The target was ubiquitinyl hydrolase 1 from a flowering plant, an enzyme that cleaves ubiquitin from other proteins. Its binding site consisted mostly of loops, with some helix and strand, and mixed aromatic side chains with several acidic ones.

Target sequence, possibly a single domain: MFCQHTPRVNGEIPDVNDATLDHERLSERLTTYGLEELQIEGDGNCQFRALADQLFRSPDYHKHVRKKIVKQLKHFRKSYEGYVPMKYRSYLKKMKKPGEWGDHLTLQAAADQFGAKICLVTSFRDTCYIEIMPKDKSPTRELWLSFWSEVHYNSLYATGDVPTRVARKKHWLF

Starting design, a 73-residue minibinder: MDKRTRKVVLKLLKEFKKEFEEKMKEKGLSYRIKRLIPFPLEGGRFILFVYYYNENGKIRAVHRIVDVEKLLQ

Predicted structure:
């Protein structure tokens, strides 16, 4: 169903109804594009889990992905520090911690580190799709993520292609 | 990002943060700023994010899109 409500714009404080409407909006967009979410745990690692699923077909590789991203941010400081309105060393220290939420800079660093275009389908009223290109190189692959309510990421697949949770069942066969 | 663009982006972030804080005060809502992040888009535009902890300690965010290139011209 196509929603025609006046969109919430620029800096409005979310309420409980906004989260529900964001979810519905995102779901409708994903259906329109023939995409389906692999649900990712909301434990503060979700960006890295979603990236790990796209890169390695396993959200469990999120610690490895975070490590590579932080290494990229550290080694190429001059490319990133201008986007961080805090001491860059403090930012890196926080981003190393498990559970620290990823942001747009960790997405850019992921694009750069892995040579990948990152495609975000969002719940935002004012933009549906955001594309992050690796700096100074042509991408060799695409990573598709959903971005809900400015805080949560899931991994995207073509409809019908989402691995089931039971497909991780090397421990389940009992 | 060049020095002129960075200066404008940081100024706009400070202004957005201030507006967010005024709105939270108007609504009587508790908050603690977690992080301010600009995010570049095509055409010299940016998304500005304010990440914060709400009264329940949950992380939330608000955003605003600004056209920095037009402001520099």
């Amino acid at each position: 169903m196509f929603c025609q409500h006046t969109p919430r714009v620029n800096g409005e404080i979310p309420d409980v109804n906004d989260a529900t409407l964001d979810h519905e909006r995102l779901s409708e967009r994903l259906t329109t594009y023939g995409l389906e979410e692999l649900q990712i745990e909301g434990d503060g690692n979700c960006q890295f889990r979603a990236l790990a699923d796209q890169l390695f077909r396993s959200p469990d590789y999120h610690k490895h992905v975070r490590k590579k991203i932080v290494k990229q941010l550290k080694h190429f400081r001059k490319s990133y520090e201008g986007y961080v309105p805090m001491k860059y060393r403090s930012y890196l220290k926080k981003m190393k911690k498990p559970g620290e939420w990823g942001d747009h800079l960790t997405l850019q660093a992921a694009a750069d580190q892995f040579g990948a275009k990152i495609c975000l389908v969002t719940s935002f009223r004012d933009t549906c799709y955001i594309e992050i290109m690796p700096k100074d190189k042509s991408p060799t692959r695409e990573l598709w993520l959903s971005f809900w309510s400015e805080v949560h990421y899931n991994s995207l697949y073509a409809t019908g292609d989402v691995p089931t949770r039971v497909a991780r069942k090397k421990h389940w066969l009992f | 990002m060049d020095k002129r663009t960075r200066k404008v982006v940081l100024k706009l972030l400070k202004e957005f943060k201030k507006e967010f804080e005024e709105k939270m005060k108007e609504k009587g809502l508790s908050y603690r700023i977690k992080r301010l992040i600009p995010f570049p888009l095509e055409g010299g535009r940016f998304i500005l994010f304010v990440y914060y902890y709400n009264e329940n300690g949950k992380i939330r965010a608000v955003h605003r899109i600004v056209d920095v290139e037009k402001l520099l011209q």

The binder met the target with a helix and four strands. All structures and binding effects described here were computed, and none was measured. Each trial modified the best design up to that point, called the parent, so every substitution belongs to the binder.

Trial 1 changed Met1 to Phe, at a terminal residue that rested against the target's Tyr83. After this substitution, the binder was predicted to bind more loosely. Phe1 still lay against Tyr83, so the ring found no new partner, and the contacts did not explain the decline.

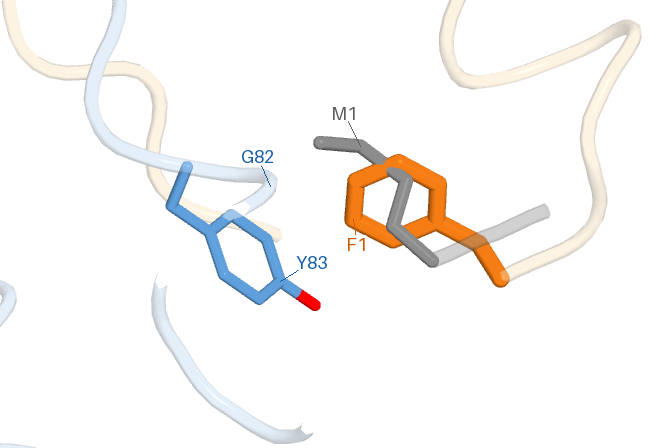
Met1 to Phe, with the old side chain in gray, the new one in orange, and target Gly82 and Tyr83 in blue. Each close-up shows one of several predicted models, with close polar atoms joined by dashes; the text counts only contacts that most of the models share.

Trial 2 changed Leu13 to Pro in the helix, where the leucine only grazed the target's Pro85. In the prediction this was a large setback, and the binder could no longer be placed reliably. Proline lacks the amide hydrogen that helical hydrogen bonding needs, so it probably distorted the helix.

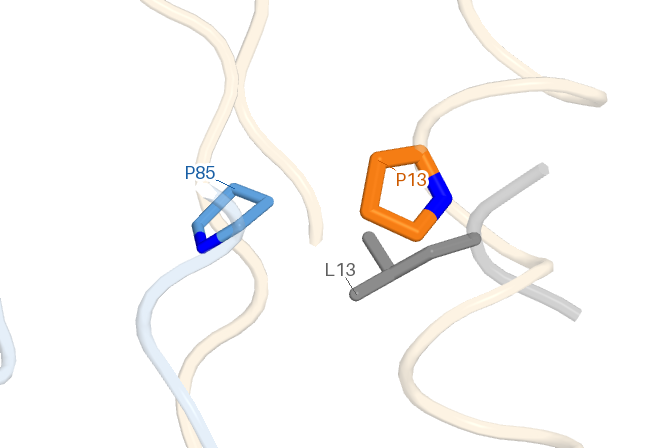
Leu13 to Pro beside target Pro85.

Trial 3 combined Pro38 to Phe in the second strand with Ile59 to Arg and Val66 to Ser in the fourth. Pro38 had touched the target's Tyr83 and Ile59 its Trp101, while Val66 had no steady partner. The variant was a better predicted binder than the parent and replaced it.

In a shifted pose, Phe38 reached both Tyr83 and Pro85 of the target. Arg59 kept the Trp101 contact, leaned on target Asp43, and hydrogen bonded to the target backbone at Asp43 and Val151. A ring suits a tyrosine and proline surface, and arginine can lie along tryptophan while its tip donates hydrogen bonds. Either could have helped, but the trial did not separate them.

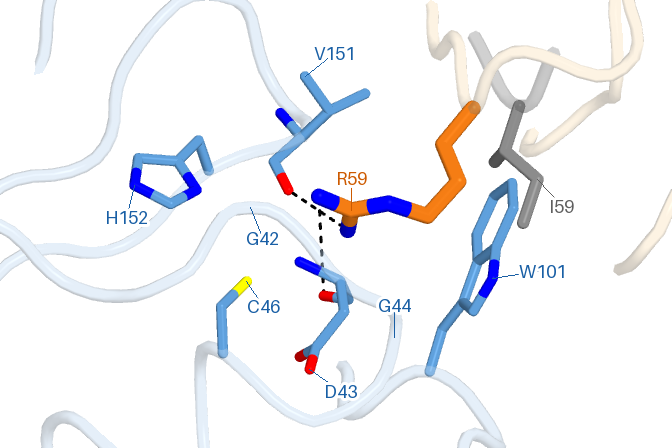
Ile59 to Arg among target Asp43, Trp101, Val151 and His152.

Trial 4 paired Arg6 to Trp with Phe38 to Val. From the helix, Arg6 had hydrogen bonded to the target backbone at Gly82 and Val84, and Phe38 had covered the neighboring Tyr83 and Pro85. Computed affinity fell sharply relative to the parent. Trp6 touched Gly82 without either hydrogen bond, and Val38 traded its packing for a backbone bond to Tyr83. Both changes plausibly loosened the hold on this target loop.

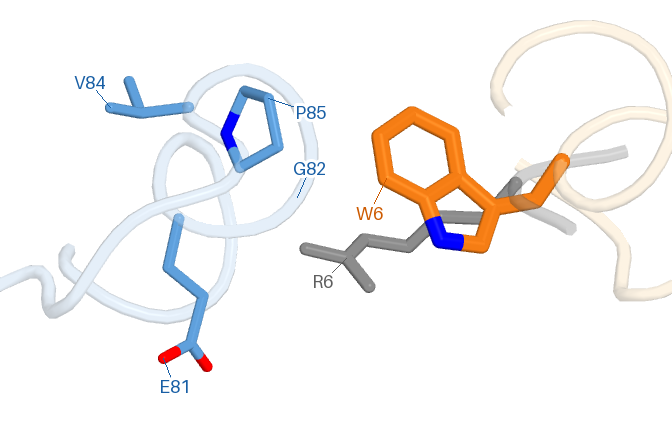
Arg6 to Trp near target Glu81, Gly82, Val84 and Pro85.

Trial 5 changed Ala61 to Ser in the fourth strand, where alanine had sat against the target's Glu150. With serine there, the binder was predicted to bind more tightly, and it became the parent. Ser61 hydrogen bonded to the backbone of target Ser149 through both its own backbone and its side chain, while binder Arg60 picked up packing against Glu150. A small hydroxyl probably suited this spot because it could reach the loop's backbone without crowding it.

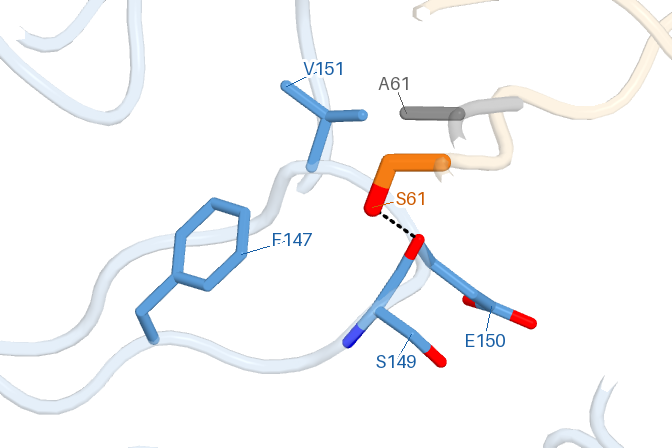
Ala61 to Ser with target Phe147, Ser149, Glu150 and Val151.

Trial 6 changed Tyr51 to Arg in the third strand, where the ring had nestled among the target's Trp101, Asp103 and Val151. The computed result was a major setback. The pose moved, and Arg51 retained only Trp101 of those partners, adding a hydrogen bond to the backbone of target Gly102. Despite the nearby acid, this patch seemed to favor a broad ring over a positive charge.

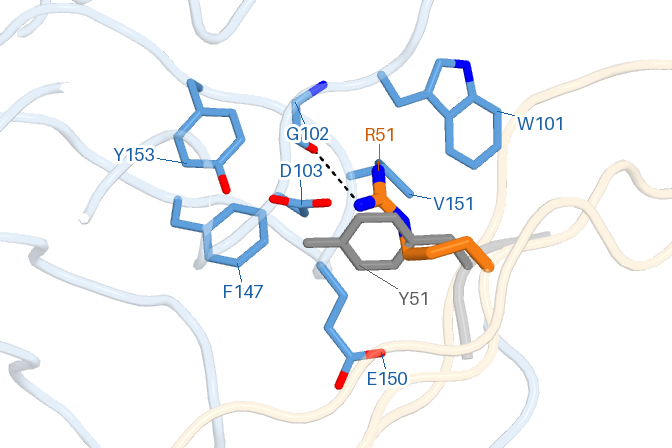
Tyr51 to Arg among target Trp101, Gly102, Asp103 and Val151.

Trial 7 combined Lys34 to Tyr, in the first strand, with Arg59 to Gly. Lys34 had formed a salt bridge with the target's Glu100, Arg59 had bonded to the target backbone, and both had touched its Trp101. The variant was modelled as a far worse binder than the parent, with no dependable pose. Losing two long, positive side chains at an acidic site was a likely cause, though their shares were unknown.

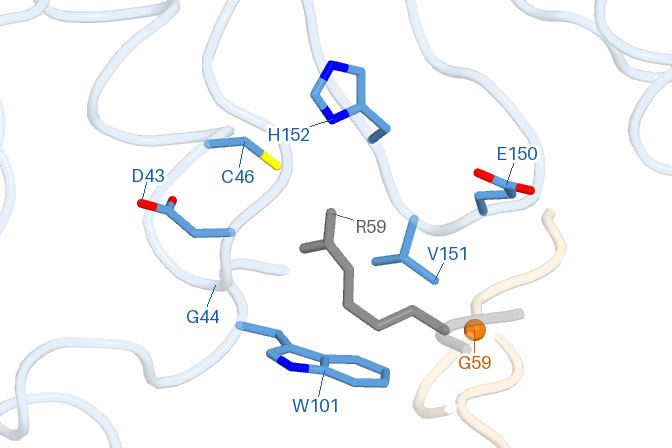
Arg59 to Gly, laid onto the parent's pose, near target Asp43, Trp101 and Val151.

Trial 8 changed Ser61 to Met and His63 to Arg, both in the fourth strand. Ser61 had bonded to the target's Ser149, while His63 had touched its Phe124 and hydrogen bonded to its Asp126. Predicted affinity dropped steeply. Met61 reached target Phe124 and Phe147 but gave up the Ser149 bonds, and Arg63 made a salt bridge with Asp126. The new packing and charge pair apparently could not replace the original hydrogen bonds.

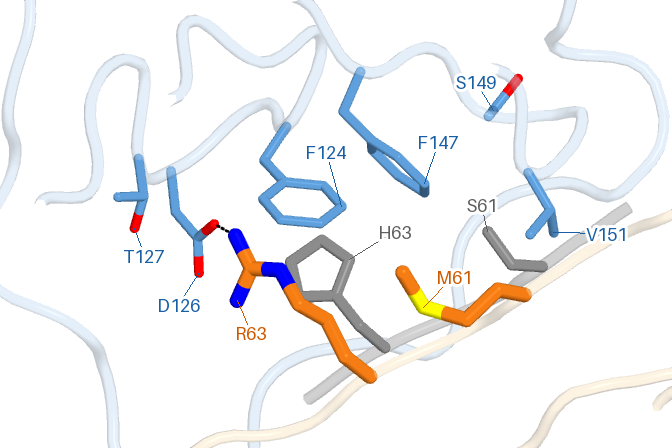
Ser61 to Met and His63 to Arg with target Phe124, Asp126, Phe147 and Ser149.

Trial 9 paired Arg59 to Tyr with Arg60 to Thr. Arg59 had engaged the target's Asp43, Trp101 and Val151, and Arg60 had formed a salt bridge with its Glu150. After these substitutions, the binder was expected to bind much more loosely. Tyr59 touched Trp101 and Val151 without the backbone hydrogen bonds, and Thr60 hardly reached the target. The lost polar contacts probably mattered.

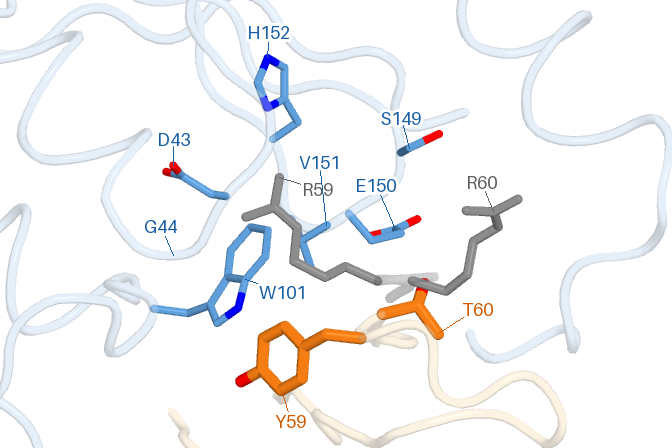
Arg59 to Tyr and Arg60 to Thr near target Asp43, Trp101, Glu150 and Val151.

Trial 10 changed Phe49 to Ile in the third strand, where the ring had spanned the target's His104 and Phe124. This was a predicted setback. Ile49 kept His104 but lost Phe124, suggesting that the shorter, branched side chain could not cover both rings.

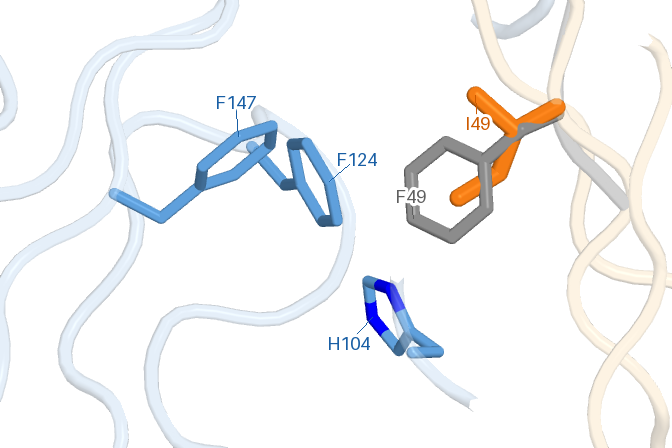
Phe49 to Ile with target His104, Phe124 and Phe147.

Trial 11 changed Arg45 to Glu, at a third-strand position with no lasting target contact. The variant came out as a far worse predicted binder than the parent, and its placement became uncertain. Direct contacts did not explain this. Reversing a charge may have disturbed the binder's fold or its overall attraction to the acidic site.

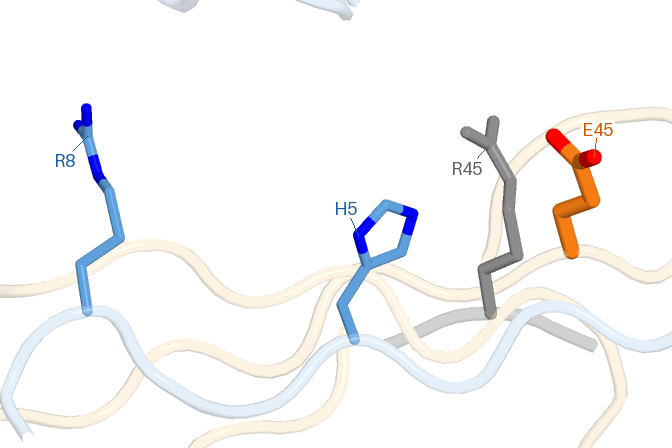
Arg45 to Glu with target His5 and Arg8.

Trial 12 combined Lys23 to Arg in the helix, Phe49 to Leu, and Asp67 to Ser in the fourth strand. Lys23 and Asp67 had only brushed the target's Ile13 and Asn10, respectively, while Phe49 had bridged its His104 and Phe124. Modelled affinity decreased. Arg23 and Ser67 found no steady partners, and Leu49 kept only Phe124. Leucine and isoleucine thus each held just one of phenylalanine's partners, although here the other substitutions could also have contributed.

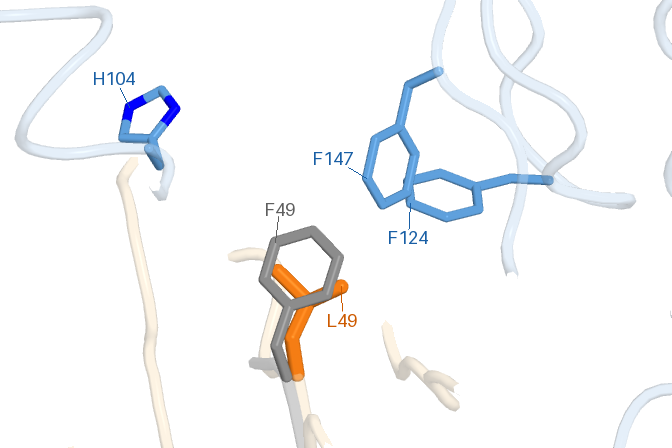
Phe49 to Leu with target His104, Phe124 and Phe147.

Trial 13 changed Leu13 to Ile, at a helix position that by now rested on the target's Pro85. Afterward the binder was predicted to bind about as before, and the parent was retained. Ile13 made no steady target contact, so touching Pro85 from here seemed dispensable. That supported the idea that proline had done its damage through the helix.

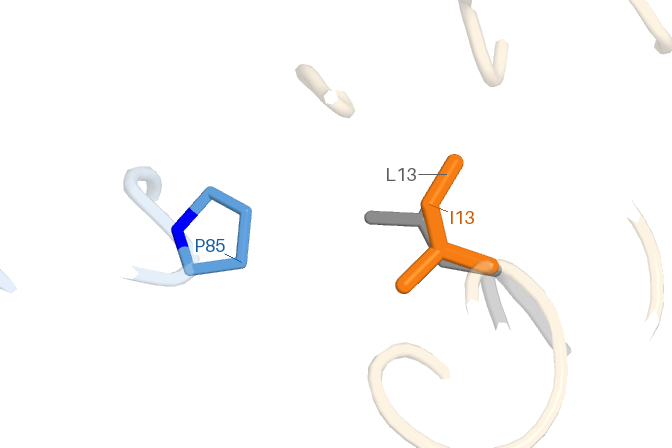
Leu13 to Ile beside target Pro85.

Trial 14 paired Phe20 to Pro in the helix with Phe38 to Thr. Phe20 had skimmed the target's Ile13, and Phe38 had covered its Tyr83 and Pro85. The prediction was a severe setback, with no trustworthy pose to inspect. A proline within the helix and the loss of an interface ring were both credible causes.

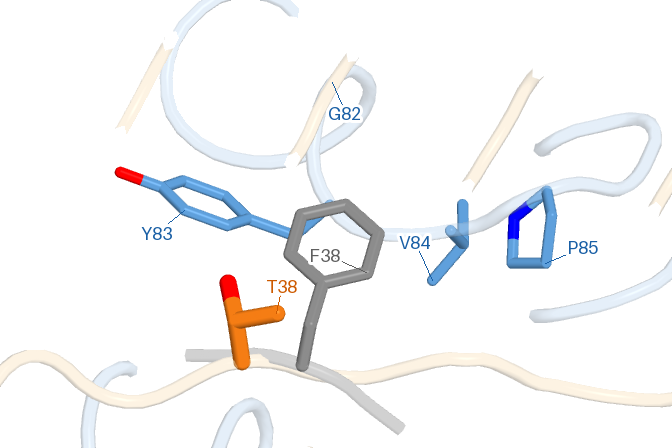
Phe38 to Thr with target Gly82, Tyr83, Val84 and Pro85.

Trial 15 changed Arg6 to Tyr and Ile65 to Tyr. Arg6 had bonded to the target backbone at Gly82 and Val84, and Ile65, in the fourth strand, had touched target Thr127. The variant was computed to be a much poorer binder than the parent. The pose shifted, Tyr65 lay against target Asp126, and Tyr6 touched Gly82 without the hydrogen bonds. Both aromatic replacements of Arg6 lost those bonds, hinting at their value, though neither was tested alone.

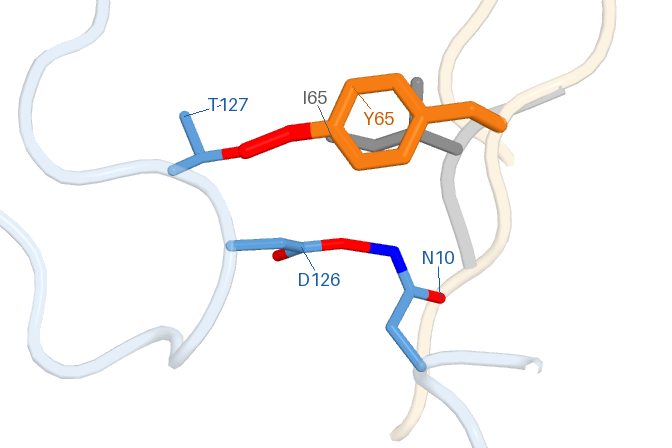
Ile65 to Tyr near target Asn10, Asp126 and Thr127.

Trial 16 combined Glu21 to Lys in the helix with Ile37 to Pro in the loop before the second strand. Glu21 had no steady target contact, and Ile37 had leaned on the target's Asp103. Predicted affinity increased, and this variant became the parent.

Pro37 still touched Asp103, Lys21 had no steady partner, and binder Arg59 exchanged a backbone hydrogen bond with target Val151 for one with Glu150. These small differences did not clearly explain the gain. Proline may have stiffened the loop, or the added positive charge may have suited the acidic site.

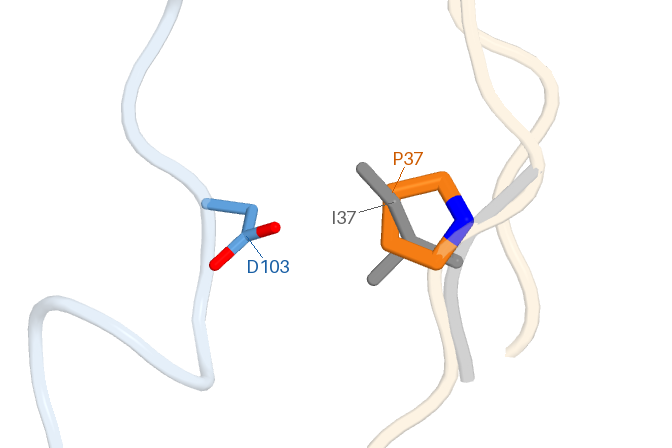
Ile37 to Pro beside target Asp103.

Trial 17 paired Phe39 to Glu, in the second strand, with Arg59 to Gly. Phe39 had contacted the target's His104, Gln108 and Ile132, and Arg59 its Asp43, Trp101 and Glu150. After the two substitutions, the binder was expected to bind more loosely. Glu39 hydrogen bonded to His104 but lost the other two partners, and Gly59 made only glancing contact. One new hydrogen bond probably could not offset so much lost packing.

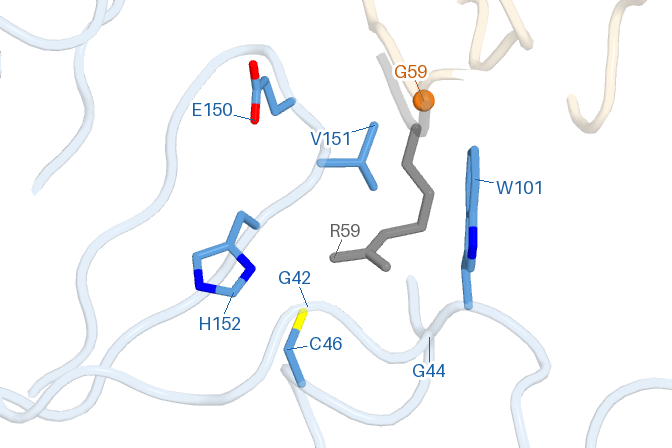
Arg59 to Gly near target Trp101, Glu150, Val151 and His152.

Trial 18 combined Arg4 to Lys in the helix, Phe38 to Trp, and Lys58 to Arg in the fourth strand. Arg4 had no steady partner, Phe38 had covered the target's Tyr83 and Pro85, and Lys58 had formed a salt bridge with its Glu150. The modelled outcome was a large setback.

Lys4 likewise made no steady contact, Arg58 kept the salt bridge, and Trp38 added target Val84 to its partners. Elsewhere, binder Arg59 lost its packing against target Asp43 and its bond to Glu150, and binder Ile65 left target Thr127. The bulkier ring may have unseated other parts of the interface, but its effect was not isolated.

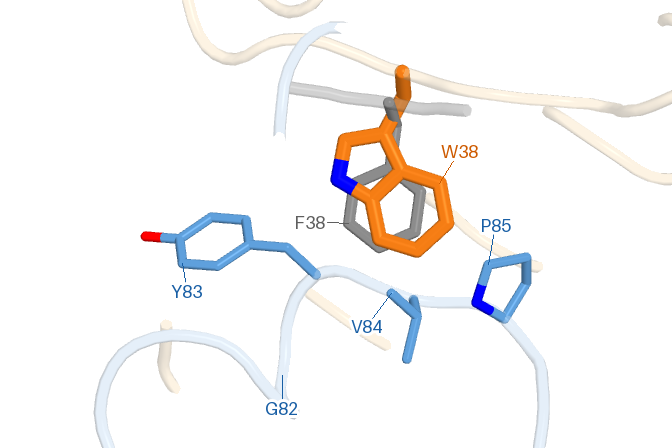
Phe38 to Trp with target Gly82, Tyr83, Val84 and Pro85.

The best design overall came from trial 16 and carried Glu21 to Lys, Ile37 to Pro, Pro38 to Phe, Ile59 to Arg, Ala61 to Ser and Val66 to Ser. It was predicted to bind far better than the starting design, with a confidently modelled interface.

Final sequence: MDKRTRKVVLKLLKEFKKEFKEKMKEKGLSYRIKRLPFFPLEGGRFILFVYYYNENGKRRSVHRISDVEKLLQ

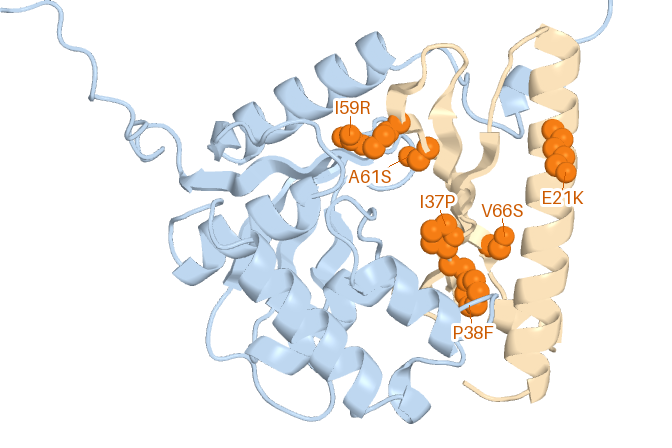
The whole final complex, with the target in pale blue, the binder in pale orange, and side chains that differ from the start as orange spheres.

For this target, the predictions favored aromatic side chains on the binder's middle strands: Phe38 against the target's Tyr83 and Pro85, Phe39 against its His104, Gln108 and Ile132, Phe49 across its His104 and Phe124, and Tyr51 among its Trp101, Asp103 and Val151. Around those rings, they favored a small hydrogen-bonding serine at binder position 61, arginines at 6 and 59 to reach the target backbone, and histidine at 63 beside target Asp126. Positive side chains met the other target acids, with binder Lys34 and Arg35 at Glu100, and Lys58 and Arg60 at Glu150. The evidence was cleanest for binder positions 49, 51 and 61, each of which was changed alone.

The predictions argued against proline in the helix, although a loop accepted it, and against replacing interface rings with smaller or charged side chains. Variants that introduced glutamate, or gave up hydrogen bonds to the target backbone in exchange for bulk, also fared worse.